The target is bacterial holo-[acyl-carrier-protein] synthase.

Target sequence: MIEGIGIDIVEVERFKGAIERRGEGFLKRLFTDREILYARGKRRPEVHLAARFAAKVCVIKAFGSPLRFREVEILNEASGRPVVFAKALDKDFRISISITHDGGLAVAEALIERL

Starting nanobody, numbered sequentially along the chain: QVQLVESGGGSVQAGGSLRLSCAASGNVSIILTMGWFRQAPGKEREGVAALGTVLGDDYYADSVKGRFTVSLDNAKNTVYLQMNSLKPEDTALYYCAAARSSLPWALLKPENVDYWGQGTQVTVSA

Folding the sequences together gives this model.
């Protein structure tokens, strides 16, 4: 049974500007160290972080109850496929996400199913 | 559900200032943008100012840029609209608005609003 659906769009330059303005401490409130490490290994880290922010927003919107951004961790399988880790949801729910980016935008969606 | 409660409206002479407040309550974690609309008599409701509740970026209608400032107190889930250099054409019913979208410029269109307040009157006399 579908619990919820979320979609979100983030402008990469808007996201980058907010992080620059607010600083490293704010970045670490949004992302785990693993997420930051993954993005910094990429050619355009700001794109990958903006995409993860959008995906986290989608999960929070789809669930509809309080979750902190760091409580939703977006990592990648060896294939490059994004996967979600959210301890508060892992027993009773299945979370699916999809992410794309182009033209200065990051787009994400999330589907949460009740098991 | 989310509830929005405005305060701070009133009457002021042209050139004056007012500060509007809007407190959000309920399931506020899903609110990613907050802002203000206004509706003057005989006109359509128009977006005034908006900001992202997480990223903190703000956007303004051209008619209020440089005069109005939107801000957020995350601890109180309260958005403010500081209105300076008020003009008679700023007279309107001002509505607090909130949306689940993370795109604050999208909140400048009423069709993108998920939650409305009841409105607070601002009257600016010549």
């Amino acid at each position: 049974m579908i619990e919820g659906i979320g979609i979100d769009i983030v402008e990469v330059e808007r996201f980058k500007g907010a992080i620059e303005r607010r600083g490293e401490g704010f970045l670490k409130r949004l992302f785990t160290d693993r997420e930051i490490l993954y993005a910094r290994g990429k050619r355009r880290p700001e794109v990958h972080l903006a995409a993860r922010f959008a995906a986290k927003v989608c999960v929070i919107k789809a669930f509809g109850s309080p979750l902190r951004f760091r409580e939703v961790e977006i990592l990648n399988e060896a294939s490059g496929r994004p996967v979600v880790f959210a301890k508060a949801l892992d027993k009773d729910f299945r979370i699916s996400i999809s992410i794309t980016h182009d033209g200065g935008l990051a787009v994400a969606e999330a589907l949460i199913e009740r098991l | 559900q989310v509830q929005l409660v405005e305060s701070g409206g009133g009457s002021v002479q042209a050139g004056g200032s007012l500060r509007l407040s809007c407190a959000a309550s309920g399931n506020v974690s899903i609110i990613l943008t907050m802002g203000w609309f206004r509706q003057a008599p005989g006109k359509e409701r128009e977006g005034v100012a908006a900001l992202g509740t997480v990223l903190g970026d703000d956007y303004y209608a051209d008619s209020v840029k440089g005069r109005f400032t939107v801000s957020l107190d995350n601890a109180k889930n309260t958005v403010y609209l500081q209105m300076n250099s008020l003009k008679p054409e700023d007279t309107a019913l001002y509505y607090c608005a909130a949306a689940r979208s993370s795109l604050p410029w999208a909140l400048l269109k009423p069709e993108n609003v998920d939650y409305w307040g009841q409105g607070t009157q601002v009257t600016v006399s010549a």

All structures and binding effects described here are computed predictions, and none has been measured.

## Mutant 1: position 32

The nanobody substitution Leu32Phe, in CDR1, greatly increases predicted affinity. Leucine rests only against target Val57, whereas phenylalanine also reaches Ile60, Lys61 and Phe69, probably filling this largely nonpolar patch more completely. Binder Trp105 also gains a hydrogen bond to target Glu11. This mutant becomes the parent sequence, the design on which further substitutions are made and judged.

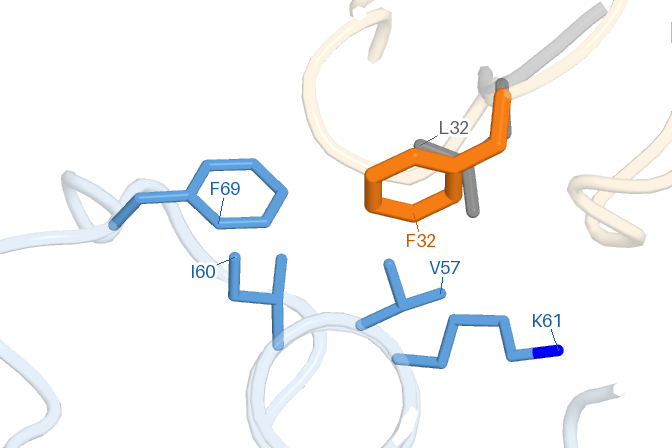
Leu32Phe, with the old side chain in gray, the new one in orange, and target Val57, Ile60, Lys61 and Phe69 in blue. Dashes in these pictures mark polar contacts in a single prediction; the text counts only contacts that most of the models share.

## Mutant 2: position 55

With Leu55Ala in CDR2, the nanobody is expected to be a much weaker binder. Leucine sits among target Phe15, Ala18, Phe26 and Phe53, and its backbone hydrogen-bonds to Arg22. Alanine loses that bond and only grazes the pocket, presumably leaving a hydrophobic space unfilled.

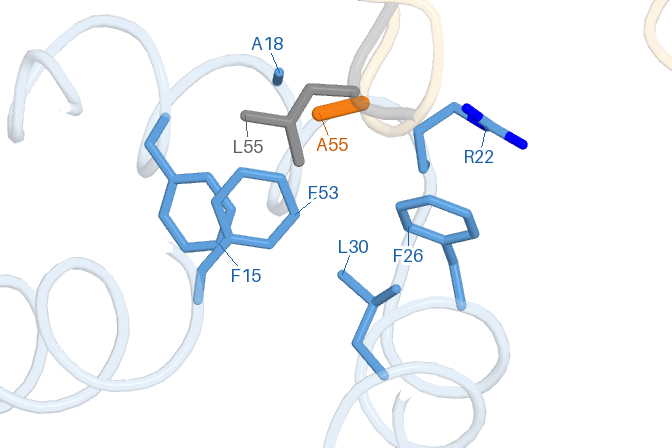
Leu55Ala among target Phe15, Ala18, Arg22, Phe26, Leu30 and Phe53.

## Mutant 3: positions 54, 59 and 102

Combining Val54Tyr and Tyr59Asp in CDR2 with Ser102Phe in CDR3 sharply reduces predicted binding. In the parent sequence, Val54 lies against target Phe53 and Phe69, Tyr59 skims Arg14, and Ser102 hydrogen-bonds to Asp8 and the Ile9 backbone. The mutant cannot be placed reliably, so crowding by the new rings is only a possible explanation.

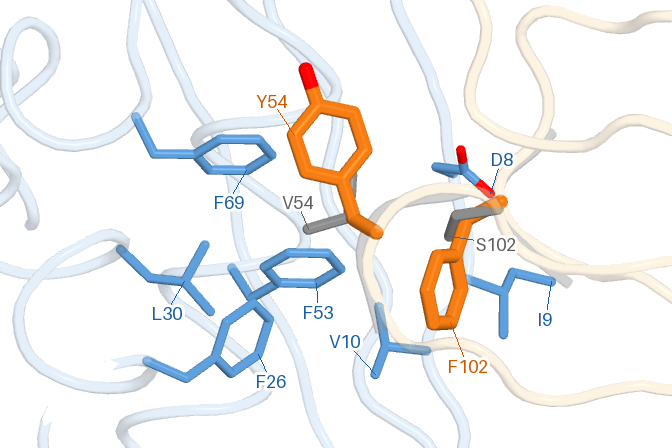
Ser102Phe and Val54Tyr near target Asp8, Ile9, Phe53 and Phe69.

## Mutant 4: positions 32 and 100

Predicted affinity decreases steeply with Phe32Gln and the CDR3 substitution Arg100Tyr. Of the ring's target partners, glutamine keeps only Val57. Tyr100 retains the hydrogen bond from its own backbone to target Lys61 but loses the one made by the arginine side chain. Lost nonpolar packing is a plausible cause, although the two substitutions cannot be separated here.

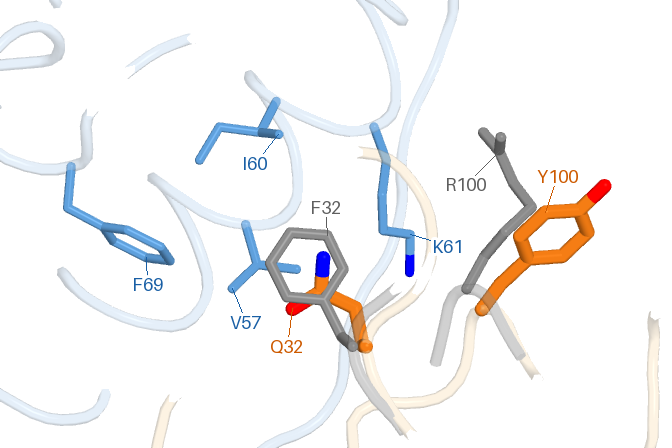
Phe32Gln and Arg100Tyr beside target Val57, Ile60, Lys61 and Phe69.

## Mutant 5: positions 101 and 103

Ser101Ala and Leu103Phe, both in CDR3, leave predicted binding essentially unchanged. Residue 101 stays marginal to target Asp8 and Lys61, and Phe103 meets Ile9 as leucine does, so the larger ring finds no new partner. Binder Ser102 gains contact with target Val57, while Trp105 loses its hydrogen bond to Glu11. Neither substitution is kept.

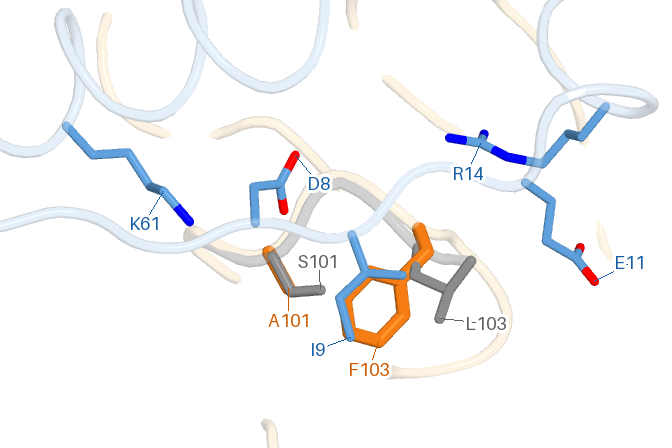
Leu103Phe and Ser101Ala with target Asp8, Ile9, Glu11, Arg14 and Lys61.

## Mutant 6: positions 32, 57 and 103

The mutant carrying Phe32Trp, Asp57Pro and Leu103Pro is expected to be a far weaker binder. No dependable model of the complex emerges. Tryptophan may be too large for the patch that Phe32 occupies, and the prolines may distort CDR2 near target Arg14 and CDR3 near Ile9, but these remain conjectures.

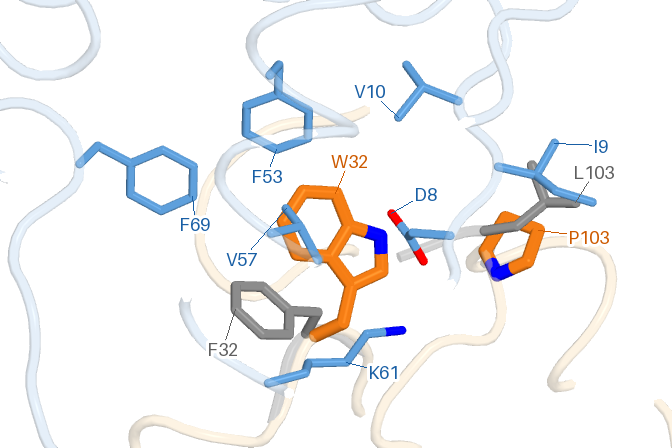
Phe32Trp and Leu103Pro, laid onto the pose of the parent sequence, near target Ile9, Val57, Lys61 and Phe69.

## Mutant 7: positions 101 and 104

Predicted binding is improved by Ser101Gly and Pro104Val in CDR3. Neither position engages the target firmly before or after. Nearby, binder Leu103 gains contact with target Val10, and Ser102 loses its hydrogen bond to the Ile9 backbone. Adding glycine and removing proline may let the loop settle more favorably. Both substitutions enter the parent sequence.

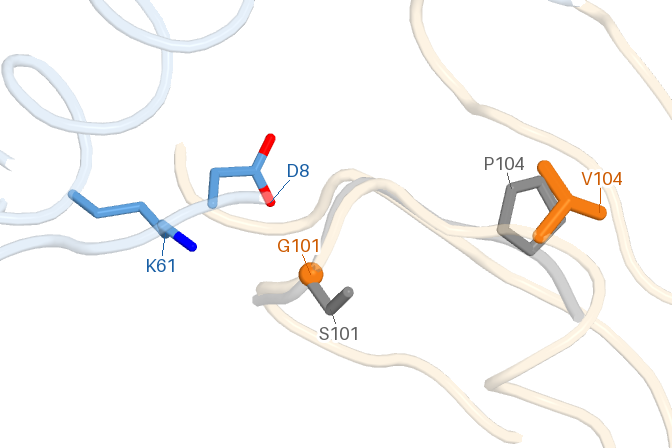
Ser101Gly and Pro104Val with target Asp8 and Lys61.

## Mutant 8: position 57

Asp57Tyr, in the binder's CDR2, decreases predicted affinity. Aspartate forms a salt bridge with target Arg14, whereas tyrosine merely leans against it, which suggests that a neutral ring does not make up for the charge pair. Contacts also shift elsewhere, with binder Phe32 losing target Lys61 and Leu103 exchanging Val10 for Glu11.

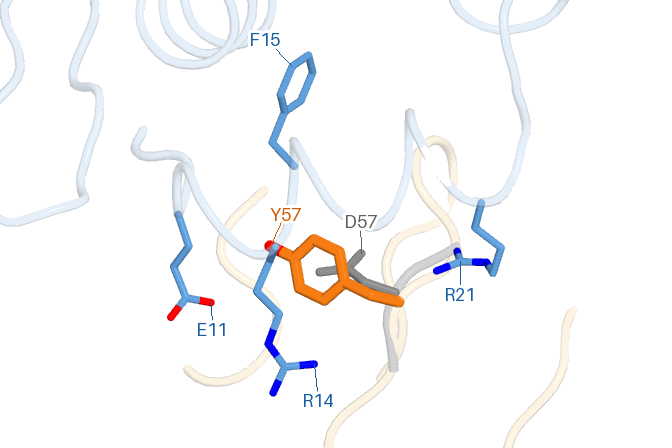
Asp57Tyr near target Glu11, Arg14, Phe15 and Arg21.

## Mutant 9: positions 106 and 108

Ala106Leu and Leu108Met make little difference to predicted affinity. These CDR3 positions have no persistent contact with the target in either form, so the new hydrophobic side chains apparently have nothing to engage. The parent sequence stands.

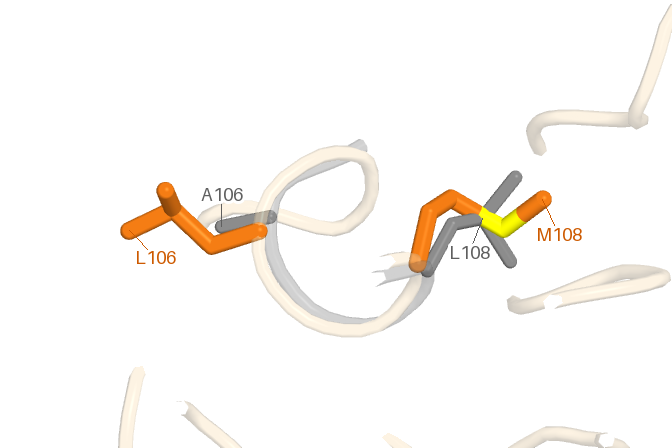
Ala106Leu and Leu108Met, with no target residue close enough to draw.

## Mutant 10: position 103

With Leu103Asn, predicted binding is about the same. Asparagine stays against target Ile9 but gives up Val10, while binder Val104 gains contact with target Arg14. Position 103 therefore seems not to require a hydrophobic side chain. The parent sequence keeps leucine.

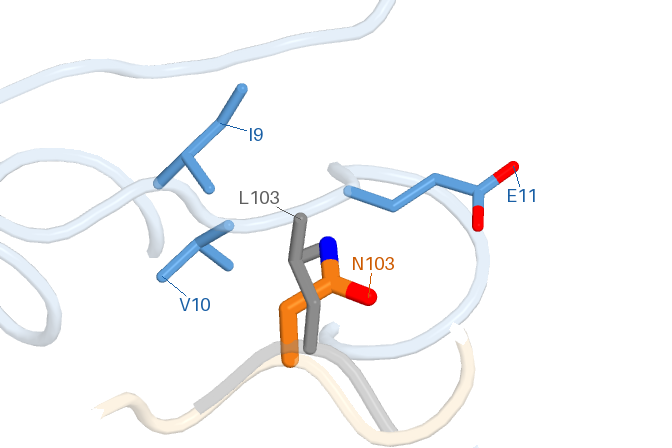
Leu103Asn beside target Ile9, Val10 and Glu11.

## Mutant 11: positions 32, 55 and 103

Together, Phe32Tyr, Leu55Ile and Leu103Ile greatly reduce predicted binding. The mutant's placement is too uncertain to assign contacts. Although each substitution is conservative, isoleucine branches nearer the backbone than leucine and at position 55 might fit poorly among target Phe15, Phe26 and Phe53. Its share of the loss is not isolated.

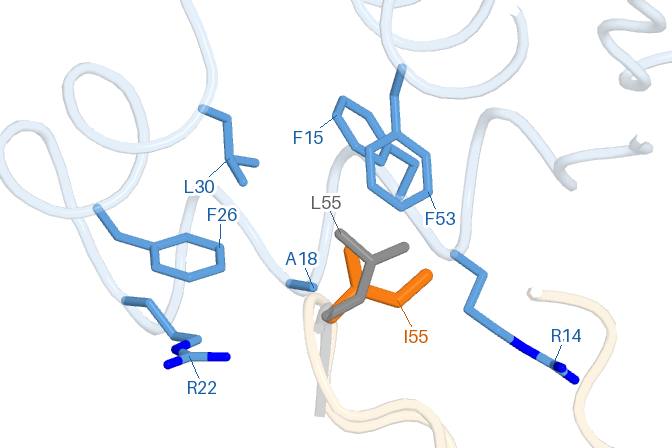
Leu55Ile among target Phe15, Ala18, Phe26 and Phe53.

## Mutant 12: positions 32, 59 and 102

Phe32Tyr, Tyr59Phe and Ser102Asn are expected to give a weaker binder. Tyr32 keeps target Val57 and Lys61 but loses Ile60 and Phe69, perhaps because its hydroxyl suits the nonpolar patch poorly. Asn102 retains a side-chain hydrogen bond to target Asp8 but loses the backbone one, and residue 59 still only brushes Arg14. Either loss could contribute.

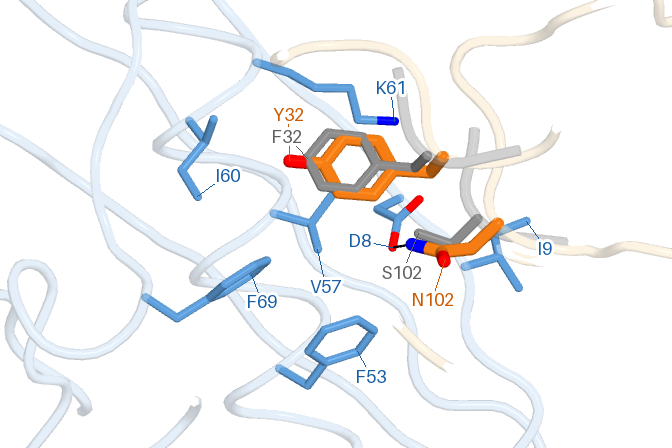
Phe32Tyr and Ser102Asn with target Asp8, Val57, Ile60, Lys61 and Phe69.

## Mutant 13: position 111

Predicted affinity holds steady with Glu111Ser in CDR3. Neither side chain makes lasting contact with the target, consistent with the charge being dispensable. Target Lys61 exchanges binder Phe32 for Ile30 as a packing partner, and the parent sequence is retained.

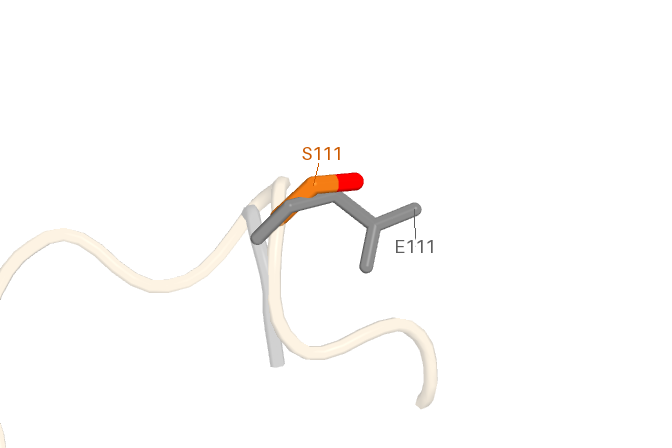
Glu111Ser, with no target residue near enough to show.

## Mutant 14: position 100

Arg100Lys leaves predicted binding effectively unchanged and is not adopted. Both residues hydrogen-bond to target Lys61 through their own backbone, so the exchange preserves this interaction as well as the positive charge.

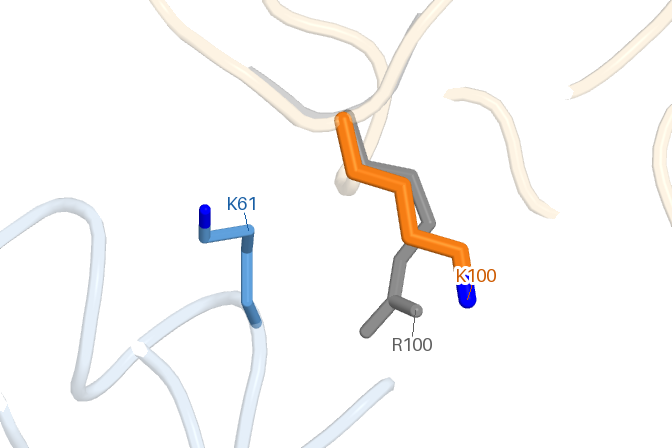
Arg100Lys beside target Lys61.

## Mutant 15: positions 29 and 55

A large decrease in predicted affinity follows Ser29Asn in CDR1 and Leu55Ser in CDR2. In the parent sequence, Ser29 touches target Pro66 and Leu55 occupies the aromatic pocket, but the mutant has no well-defined binding mode. By analogy with Leu55Ala, a small, polar serine in that pocket is the likelier cause, although Asn29 may contribute.

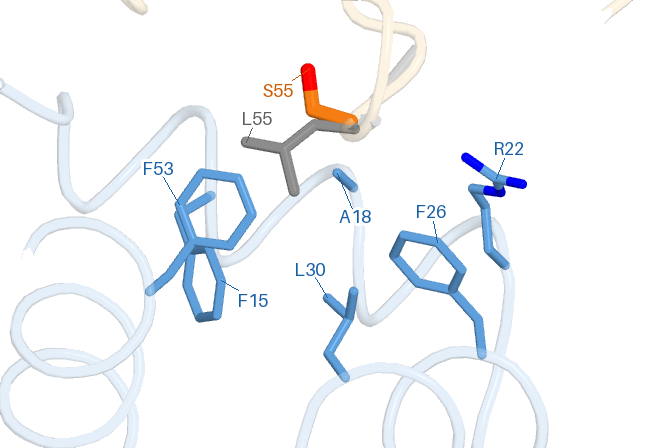
Leu55Ser, laid onto the pose of the parent sequence, among target Phe15, Ala18, Phe26 and Phe53.

## Mutant 16: positions 29, 59 and 101

Predicted binding is much the same with Ser29Gly, Tyr59Phe and Gly101Ala. Glycine loosens the contact with target Pro66, while binder residues 59 and 101 remain peripheral. Binder Asp57 also loses its salt bridge to target Arg14, and the contacts do not explain why these losses carry no evident cost. None of the substitutions is carried forward.

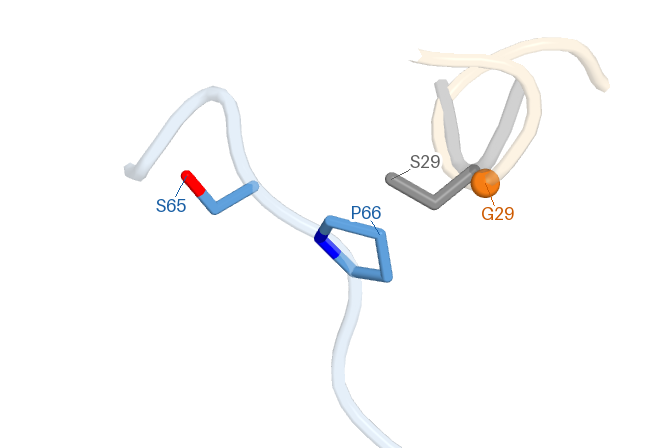
Ser29Gly near target Ser65 and Pro66.

## Mutant 17: positions 103, 105 and 111

With Leu103Asn, Trp105Arg and Glu111Ser in CDR3, the nanobody is expected to be a stronger binder. Residue 103 trades packing against target Ile9 and Val10 for a hydrogen bond to Glu11, and Arg105 replaces tryptophan's hydrogen bond to that glutamate with a salt bridge. Because Leu103Asn and Glu111Ser are each neutral alone, the gain probably involves Arg105, possibly in cooperation with them. All three are kept.

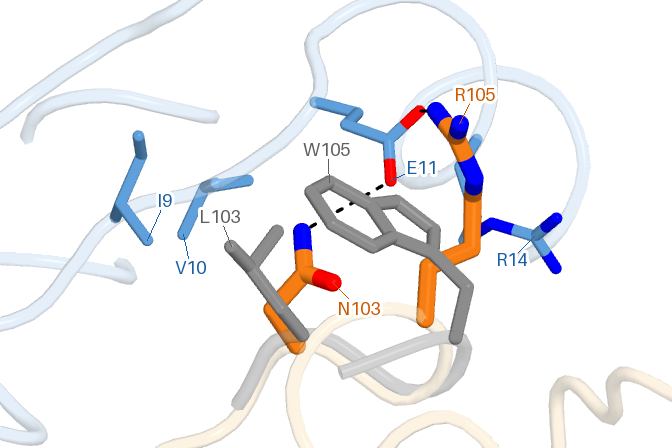
Leu103Asn and Trp105Arg with target Ile9, Val10, Glu11 and Arg14.

## The resulting design and the target's preferences

Mutant 17 is the best design overall, with predicted affinity far above that of the starting nanobody. It carries Leu32Phe, Ser101Gly, Leu103Asn, Pro104Val, Trp105Arg and Glu111Ser.

Final sequence: QVQLVESGGGSVQAGGSLRLSCAASGNVSIIFTMGWFRQAPGKEREGVAALGTVLGDDYYADSVKGRFTVSLDNAKNTVYLQMNSLKPEDTALYYCAAARGSNVRALLKPSNVDYWGQGTQVTVSA

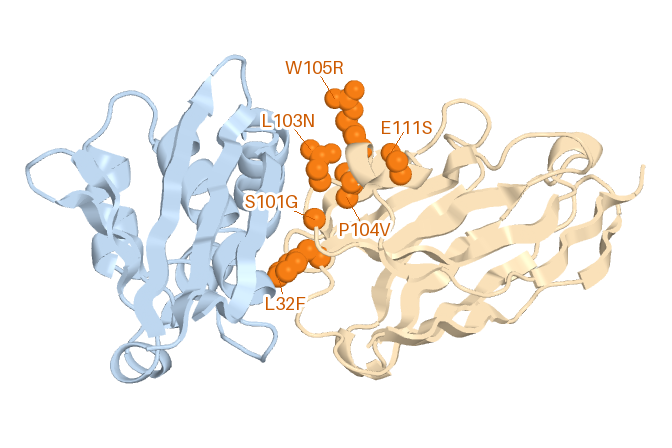
The final complex, with the target in pale blue, the binder in pale orange and side chains that differ from the start as orange spheres.

The predictions favor two hydrophobic anchors on the binder: phenylalanine at position 32, against target Val57, Ile60 and Phe69, and leucine at 55, among target Phe15, Ala18, Phe26 and Phe53. Binder Val54 adds packing between them. Around this core, the favored design places complementary polar groups, with Asp57 facing target Arg14, Ser102 facing target Asp8, and Asn103 and Arg105 facing target Glu11. Binder position 100 holds target Lys61 through its backbone and accepts arginine or lysine, while Gly101 and Val104 are favored as a pair.

The predictions argue most directly against shrinking binder Leu55 or replacing Asp57 with a neutral ring. Polar or larger residues at 32, aromatics at 54 and 102, and prolines at 57 and 103 also appear unfavorable, though only in combinations. Substitutions at 106, 108 and 111, which lack steady contact with the target, offer no predicted gain by themselves.